# Designing a minibinder for N5-carboxyaminoimidazole ribonucleotide mutase

Our target was bacterial N5-carboxyaminoimidazole ribonucleotide mutase.

Target sequence: MNPIVSIIMGSDSDLQVMAKAAKMLEDFGVPYEMSVISAHRTADKMCEYAKGAKARGIKVIIAGAGWAAALPSMVAAMTTLPVIGVPIYSKYFGGQDALYSTVMTPPGVPVATVAIDGAANAALLAIRMLGIEDDGLTEKIAAYSDQMRETVEKKAAKLEEVKYEAYLADQKK

Starting binder sequence: GRPLTRPEVLRIIIREYNEFMVPLPYSAFDDEEAQKYLIRLAEAKTNKEIEQVLKDFLEDLRAHA

Structure prediction before any mutation:
């Protein structure tokens, strides 16, 4: 299958977080590609990637950003495709640096930002975007939401039934 | 007026860097250079040091514009 979602990051150190987006797309049967793109060491390839993504069949880009990484905003400036930014936790600012990097983009250069390390939700948002024209994906999103609701309802019923110490003890298993 | 706080300087540095990089993707001032200023900002202990990080960052950024 040709990929329709592209996952990018500036460093392989972001992969443990960004792999959560890949796993979510796999669970929904959405074909994707995944790449490390260094904006400053391979700027030619970054520009080529961003400008060519739509022609390759990509419909949504998910871009990971650690530290003050400019990758999401630079890519968003070079494409008409939606870009979802995933800010990555960092030691010095707890991910606030990356959060600002993905939300404080120049006027006219939009990035739709999820929570710090929120790569799974970035994939779910991409799937929702694809679902606008794909009822099969919309049905899968609804089923996913139903499963999450059932899980919460089971937890709520158990907590109403048992004391909190027993509840917490059972979670350790 | 009042001294800028660490969070205010963080936001300024990030906004200015994003606005600089979008039109200038080939600049020698890149994510690694910006990261050095963020580390200095995180480790700064006084308001004077915090403001000096911002001043140095803006001067360096302007030199690369």
């Amino acid at each position: 299958m040709n990929p329709i979602v592209s996952i990018i990051m500036g460093s392989d150190s972001d992969l443990q977080v960004m792999a959560k987006a890949a796993k979510m797309l796999e669970d929904f049967g959405v074909p994707y590609e995944m790449s490390v793109i260094s904006a400053h060491r391979t700027a030619d390839k970054m520009c080529e990637y961003a400008k060519g993504a739509k022609a390759r069949g990509i419909k949504v880009i998910i871009a990971g950003a650690g530290w003050a990484a400019a990758l999401p905003s630079m890519v968003a400036a070079m494409t008409t495709l939606p870009v979802i930014g995933v800010p990555i936790y960092s030691k010095y600012f707890g991910g606030q640096d990356a959060l600002y990097s993905t939300v404080m983009t120049p006027p006219g250069v939009p990035v739709a930002t999820v929570a710090i390390d929120g790569a799974a939700n970035a994939a779910l948002l991409a799937i929702r975007m694809l679902g606008i024209e794909d009822d099969g994906l919309t049905e899968k999103i609804a089923a996913y939401s139903d499963q999450m609701r059932e899980t919460v309802e089971k937890k709520a019923a158990k907590l109403e039934e048992v004391k909190y110490e027993a509840y917490l003890a059972d979670q350790k298993k | 007026g009042r001294p800028l706080t660490r969070p205010e300087v963080l936001r300024i540095i990030i906004r200015e860097y994003n606005e600089f990089m979008v039109p200038l993707p080939y600049s020698a001032f890149d994510d690694e250079e910006a990261q050095k200023y963020l580390i200095r900002l995180a480790e700064a202990k006084t308001n004077k040091e915090i403001e000096q990080v911002l001043k140095d960052f803006l001067e360096d950024l302007r030199a690369h514009a």

All the structures and binding outcomes here were computed, not measured.

## 1. Q35→R

We began in the binder's second helix, where Q35 rested against the target's W67, and replaced it with arginine. By the model, the variant was about as likely to bind as the starting design, which remained our baseline. R35 lay against the same tryptophan, so either long side chain apparently served, charged or not.

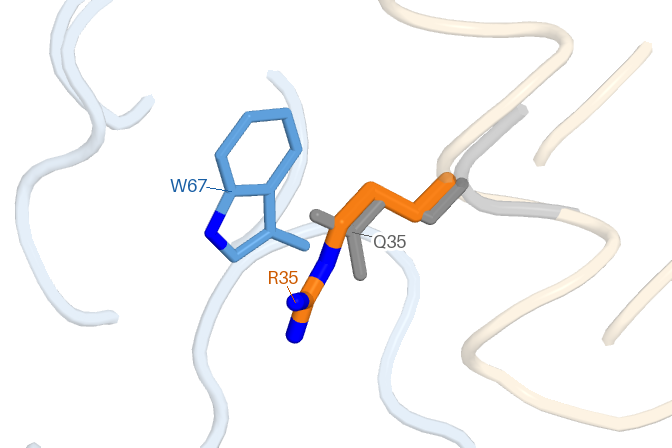
Q35→R beside the target's W67, with the old side chain in gray, the new one in orange and target residues in blue. Here and below, any dashes link polar atoms that lie close in one sampled model; the text follows the consensus of the predictions, so the two can differ.

## 2. M21→L, P25→E, D31→N and Q35→M

In the binder's first helix, M21 touched the target's A70 and M74, and in the following loop, P25 grazed a largely nonpolar patch including C47, M74 and M78. In the second helix, D31 met the target's H40 and A69 and hydrogen-bonded to the A70 backbone, while Q35 lay on W67.

This variant was expected to be a far weaker binder. The model could not place it reliably, so we had no new contacts to read and no way to single out a replacement.

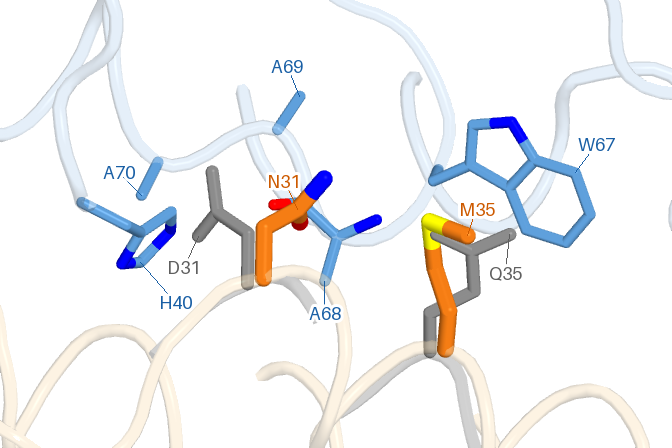
D31→N and Q35→M, with the target's H40, W67, A68, A69 and A70.

## 3. R11→K, P25→E, A42→I and E43→S

Besides the loop proline, these replacements involved binder R11, on the target's Y100 and M104; A42, on Y92 and F93; and E43, on Y92. The model made binding much less likely.

K11 and I42 kept their partners, S43 lost its hold, and E25 touched the target's C47 and formed a salt bridge with K51. Elsewhere, binder Y17, E32 and L38 let go of the target's A68, R41 and D97, respectively. The new charge pair evidently did not make up for the wider disturbance.

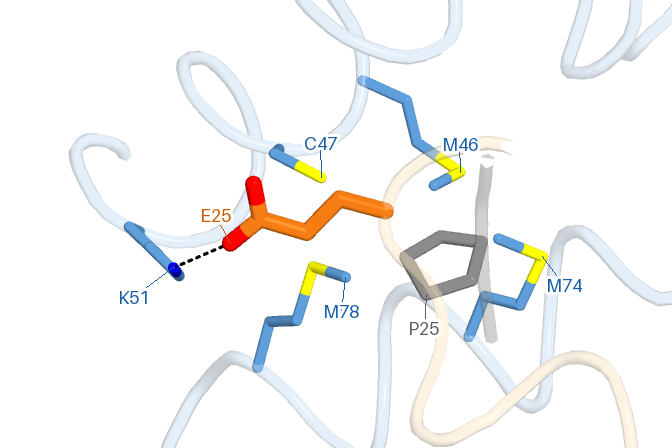
P25→E among the target's M46, C47, K51, M74 and M78.

## 4. E32→F

Binder E32, in the second helix, formed a salt bridge with the target's R41. With phenylalanine there, we had what was expected to be a weaker binder. F32 only brushed the target's H40, so the likely cost was giving up a charge pair for a ring with little to rest on.

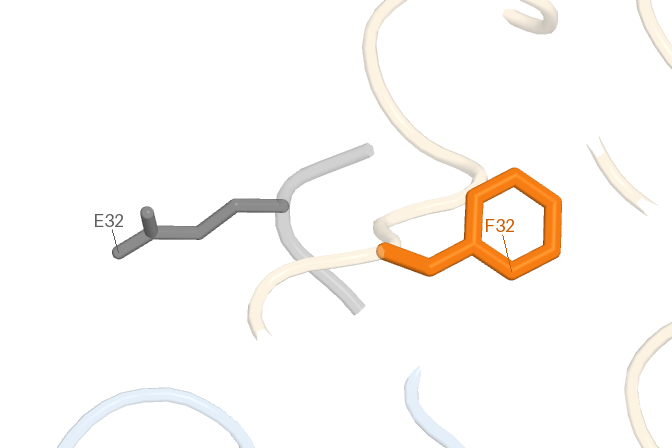
E32→F, with the old binder laid onto the new pose and no target residue near enough to draw.

## 5. P25→F

Now the loop proline changed alone, beside the target's M46, C47, M74 and M78. Binding became far less likely, by the model, and no dependable pose emerged.

Why might a nonpolar ring not suit a nonpolar patch? Proline is compact and restricts the backbone, so the loop may have needed its shape, or the site may have lacked room for phenylalanine.

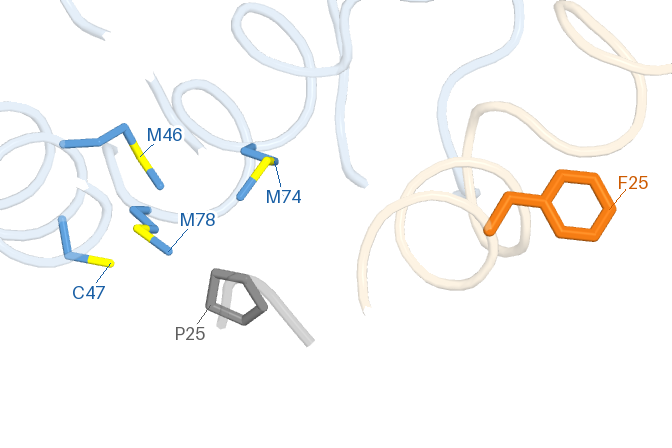
P25→F laid onto the earlier design's pose, near the target's M46, C47, M74 and M78.

## 6. L41→M

In the binder's second helix, L41 leaned on the target's F93. The methionine variant was expected to bind more weakly. M41 still reached F93, but binder Y17 lost the target's A68, and binder L38 lost D97. Perhaps branched leucine seated the helices better than flexible methionine, although the contact at position 41 did not itself explain the result.

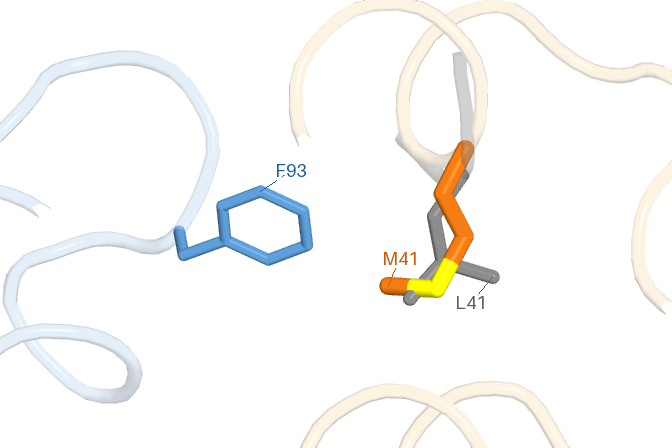
L41→M next to the target's F93.

## 7. R11→L, V22→W, D30→E and E32→H

Binder R11 lay across the target's Y100 and M104, V22 met S73 and P106, D30 touched H40, and E32 paired with R41. Replacing them together left a design less likely to bind, by the model.

L11 kept its partners and W22 reached the target's A77, P106 and V109, but E30 and H32 made no lasting contact. Binder N18 lost its hydrogen bond to the target's S73, while binder Y17 and E19 slipped off A70 and P106. The bulky tryptophan may have displaced the first helix, though the lost salt bridge could also have mattered.

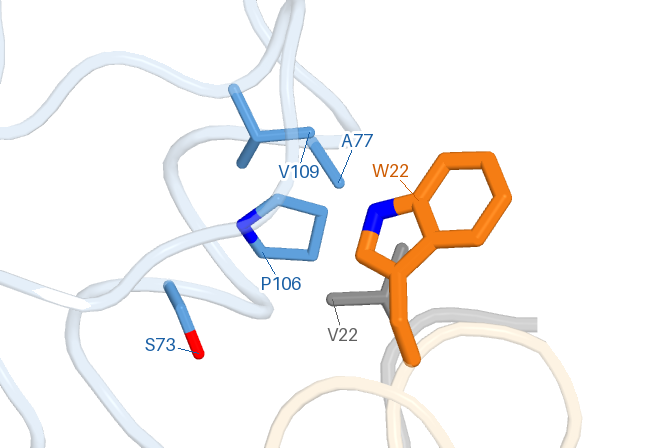
V22→W with the target's S73, A77, P106 and V109.

## 8. I14→T, P25→W, D31→I and E43→W

Binder I14 sat among the target's A68, D97, Y100 and S101. It changed along with the loop proline, D31 with its hydrogen bond to the target's A70 backbone, and E43 on the target's Y92.

We were left with a much weaker expected binder and no trustworthy pose. Another large ring at position 25 was a suspect, but isoleucine also removed the polar side chain at 31, and we could not separate the effects.

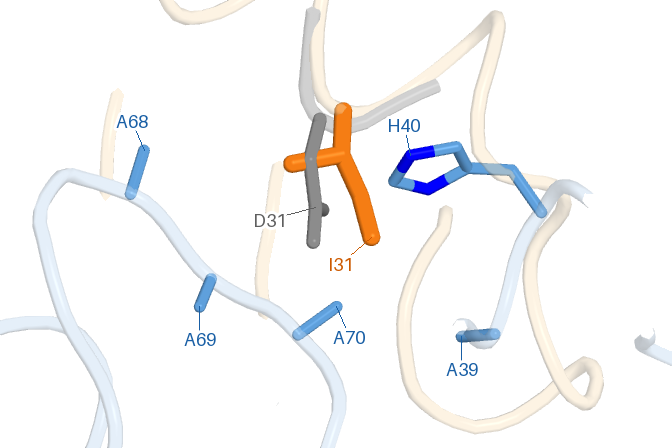
D31→I laid onto the earlier design's pose, with the target's A39, H40, A68, A69 and A70.

## 9. M21→K

Here only binder M21 changed, where the first helix met the target's A70 and M74. The lysine variant was more likely to bind, by the model, and became the baseline.

K21 kept both partners, while binder V22 gained the target's M74 and binder D30 gained a hydrogen bond to H40. Lysine's hydrocarbon stem can pack much as methionine does, leaving its charged tip to water. That may have let neighboring residues settle more closely.

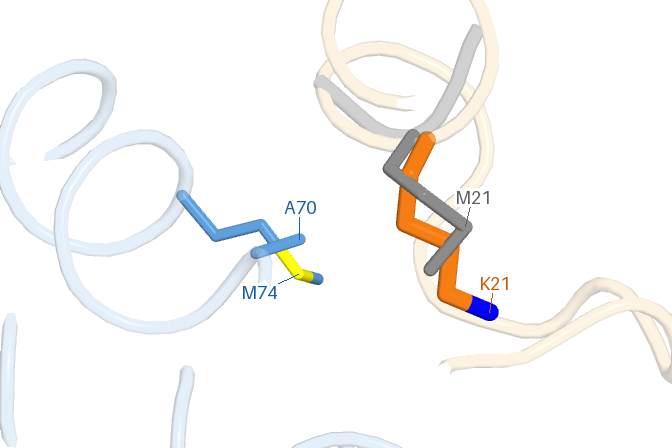
M21→K against the target's A70 and M74.

## 10. K21→R, E32→R, A34→E and Q35→W

Binder K21 now rested on the target's A70 and M74, E32 paired with R41, A34 skimmed A68, and Q35 touched W67. With these replaced, the variant was expected to be far weaker than the baseline.

R21 added hydrogen bonds to the target's A68 and A69 backbone, E34 bonded to H40, W35 stayed on W67, and binder D31 paired with R41. But R32 put a positive charge near that same target arginine, and binder N18 lost its bond to S73. Repulsion and lost contacts plausibly outweighed the additions.

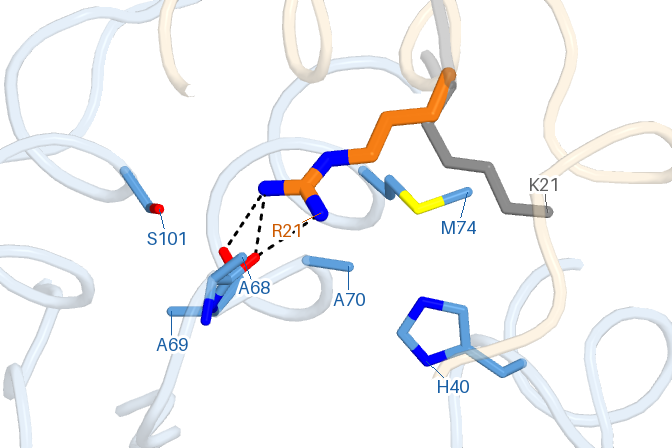
K21→R with the target's H40, A68, A69, A70, M74 and S101.

## 11. P7→I, I14→V, Y26→H and Q35→R

Binder P7, early in the first helix, had no steady partner. I14 touched the target's A68, D97, Y100 and S101; Y26, in the loop, touched A43 and hydrogen-bonded to D44; and Q35 lay on W67. This combination was expected to be a stronger binder, and we carried it all forward as the baseline.

I7 reached the target's Y100, the smaller V14 retained Y100 and S101, H26 preserved the bond to D44, and R35 stayed on W67. Binder D30 lost its bond to H40. Extra nonpolar contact with Y100 may have helped, but no replacement could claim the credit, and Q35→R alone had earlier made little difference.

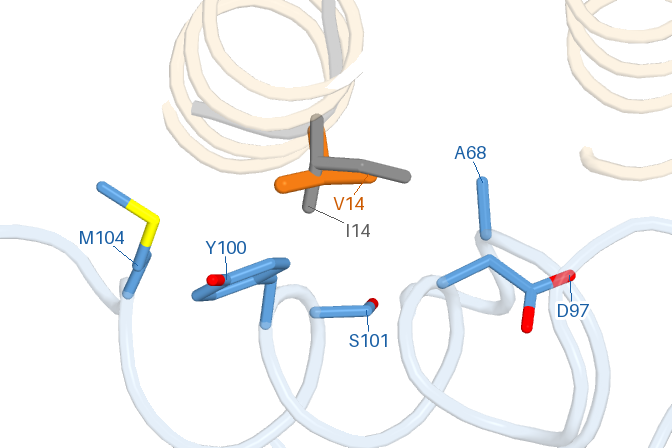
I14→V among the target's A68, D97, Y100, S101 and M104.

## 12. E19→L, P25→E, H26→D and L38→M

In this baseline, binder E19 touched the target's P106, P25 nestled against C47 and M78, H26 bonded to D44, and L38 met W67, A68 and D97. The variant's chance of binding fell sharply, by the model.

L19 kept P106, and M38 traded W67 for F93. E25 brought a charge against the target's nonpolar C47, M74 and M78, while D26 lost the bond to D44 and only grazed A43. An acidic loop probably suited neither that patch nor the nearby target aspartate.

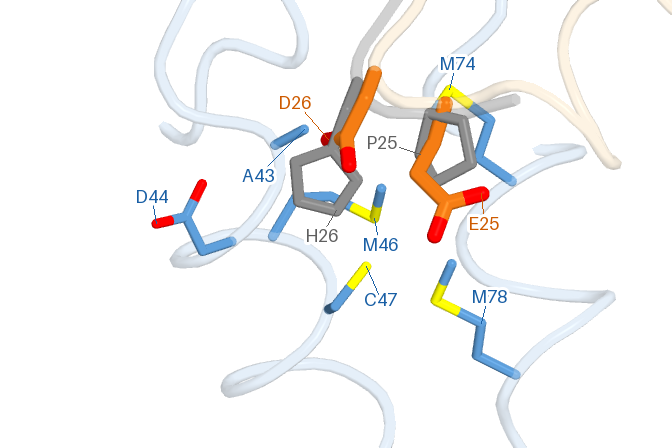
P25→E and H26→D, with the target's A43, D44, M46, C47, M74 and M78.

## 13. I7→Q, N18→L, I39→F and E43→I

Binder N18, in the first helix, hydrogen-bonded to the target's S73 and the backbone of S101 and M104. It changed together with I7, on the target's Y100; I39, on W67 and Y92; and E43, on Y92.

The result was expected to be a far weaker binder, and it sat differently on the target. Q7 now bonded to the target's S73 and S101, L18 moved to W67 and Y92, F39 just reached Y100, and I43 had no steady partner. Losing the asparagine's hydrogen bonds may have unmoored the original pose.

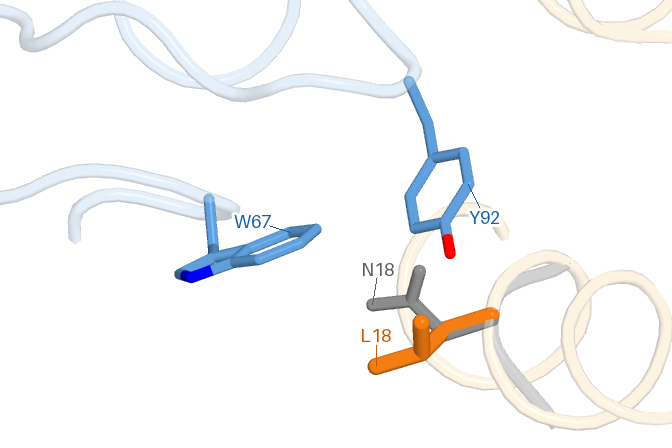
N18→L near the target's W67 and Y92, with the old binder laid onto the new pose.

## 14. E51→N

Binder E51, in the third helix, made no lasting contact with the target. Asparagine left the modelled likelihood of binding essentially unchanged, and we kept the baseline. N51 had no steady partner either, which probably explained why removing the charge mattered so little.

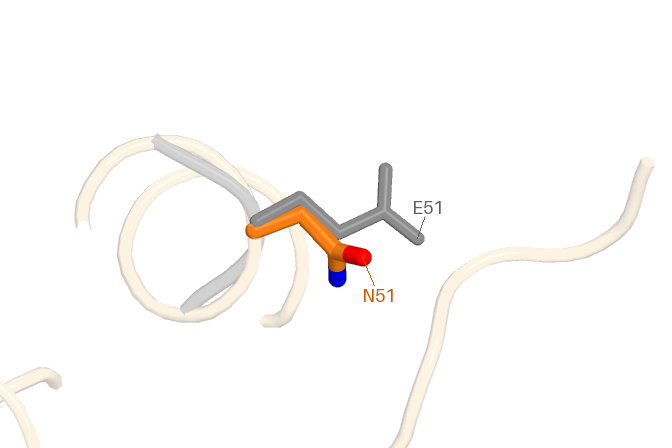
E51→N, with no target residue close enough to draw.

## 15. N18→F

This time binder N18 changed alone, at the site where it bonded to the target's S73, S101 and M104. The model judged the variant much less likely to bind.

F18 rested against the target's S73 and P106, but its ring could not replace the amide's hydrogen bonds. Binder R15, Y17 and E19 also lost the target's M104, A68 and P106, respectively. Together with the leucine variant, this suggested that a small polar side chain here held the helix in position.

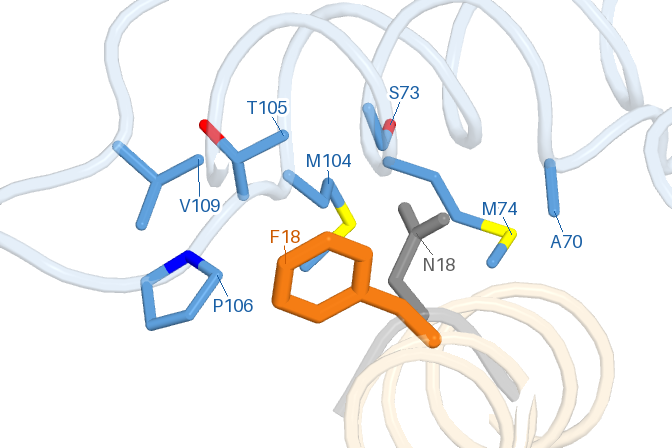
N18→F surrounded by the target's A70, S73, M74, M104, T105, P106 and V109.

## 16. I7→V

Binder I7 lay against the target's Y100, and valine shortened it by one carbon. Expected binding strength stayed about level, so the baseline kept isoleucine. V7 still touched Y100, suggesting that either branched nonpolar side chain was enough.

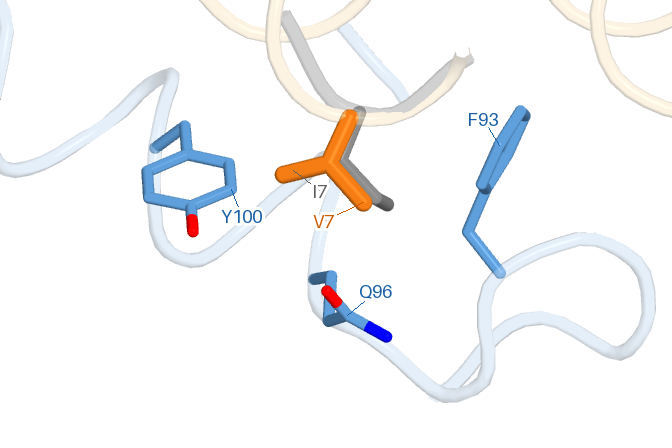
I7→V near the target's F93, Q96 and Y100.

## 17. L10→M, R15→N, E19→Q and E43→P

Along the binder's first helix, L10 met the target's F93, Q96, D97 and Y100, R15 met M104, and E19 met P106. In the second, E43 touched Y92. A far weaker binder was expected from this combination.

M10, N15 and Q19 all kept their partners, while P43 lost Y92 and binder I7 shifted from the target's Y100 to F93. The contacts alone hardly explained so large a drop. Proline lacks the backbone NH that a helix needs and may have distorted it, but that replacement was never tested alone.

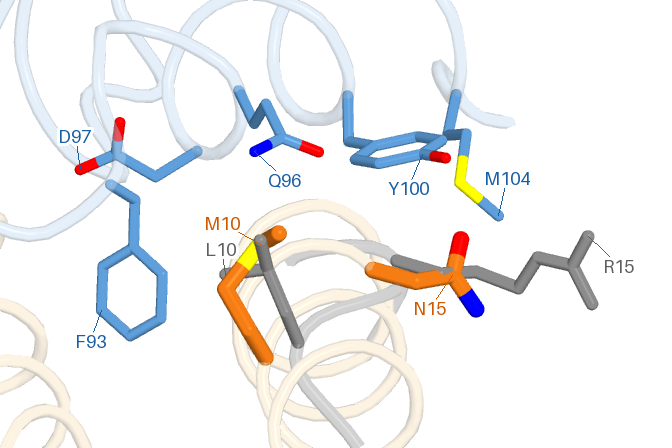
L10→M and R15→N, with the target's F93, Q96, D97, Y100 and M104.

## 18. N47→D

Binder N47, in the third helix, had no steady target partner. With aspartate, the design was neither clearly more nor less likely to bind, by the model, and the baseline stood. D47 likewise made no lasting contact, so the added charge probably had little to act on.

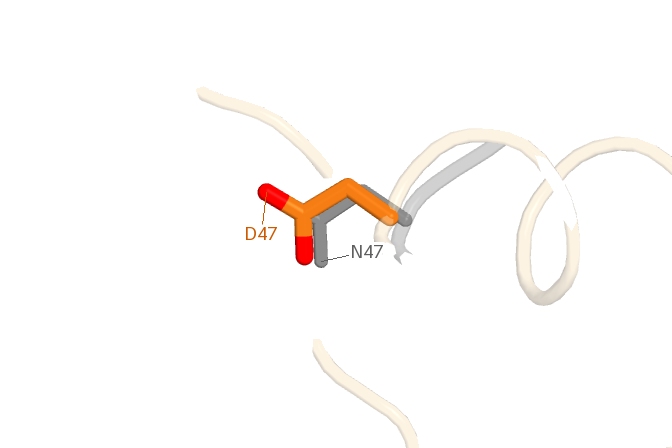
N47→D, with no target residue within drawing range.

## What the target wanted

The best design was variant 11, carrying P7→I, I14→V, M21→K, Y26→H and Q35→R. It was expected to be a far stronger binder than the start, and its interface was predicted with confidence.

Final binder sequence: GRPLTRIEVLRIIVREYNEFKVPLPHSAFDDEEARKYLIRLAEAKTNKEIEQVLKDFLEDLRAHA

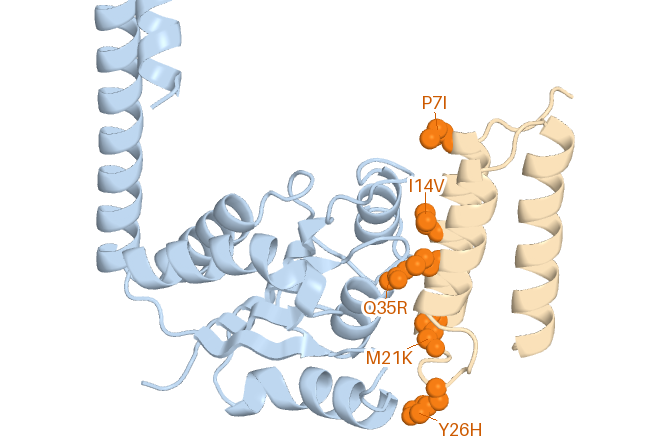
The whole final complex, with the target in pale blue, the binder in pale orange and side chains that differ from the start as orange spheres.

Along the binder's first helix, the predictions favored asparagine at 18, bonding to the target's S73 and the S101 and M104 backbone. Around it, branched nonpolar residues at 7, 10 and 14 covered the target's Y100, with isoleucine or valine serving at 7. Lysine was preferred to methionine at 21, against the target's A70 and M74, and compact V22 sat by P106.

In the binder's loop, they favored proline at 25 against the target's C47 and M78, and a hydrogen-bond donor at 26 facing D44. In the second helix, D31 bonded to the target's A70 backbone, while L38, I39, L41 and A42 lined the aromatic surface of W67, Y92 and F93. Leucine was preferred to methionine at 41, and 35 accepted glutamine or arginine. Glutamate was favored at 32, although its salt bridge to the target's R41 was not among the final contacts. Binder positions 47 and 51 tolerated the polar replacements tried.

Above all, the predictions argued against replacing binder N18 with a nonpolar residue or giving up P25. More tentatively, since these came in combinations, they disfavored bulk at 22, an acid at 26, a positive charge at 32 and proline at 43.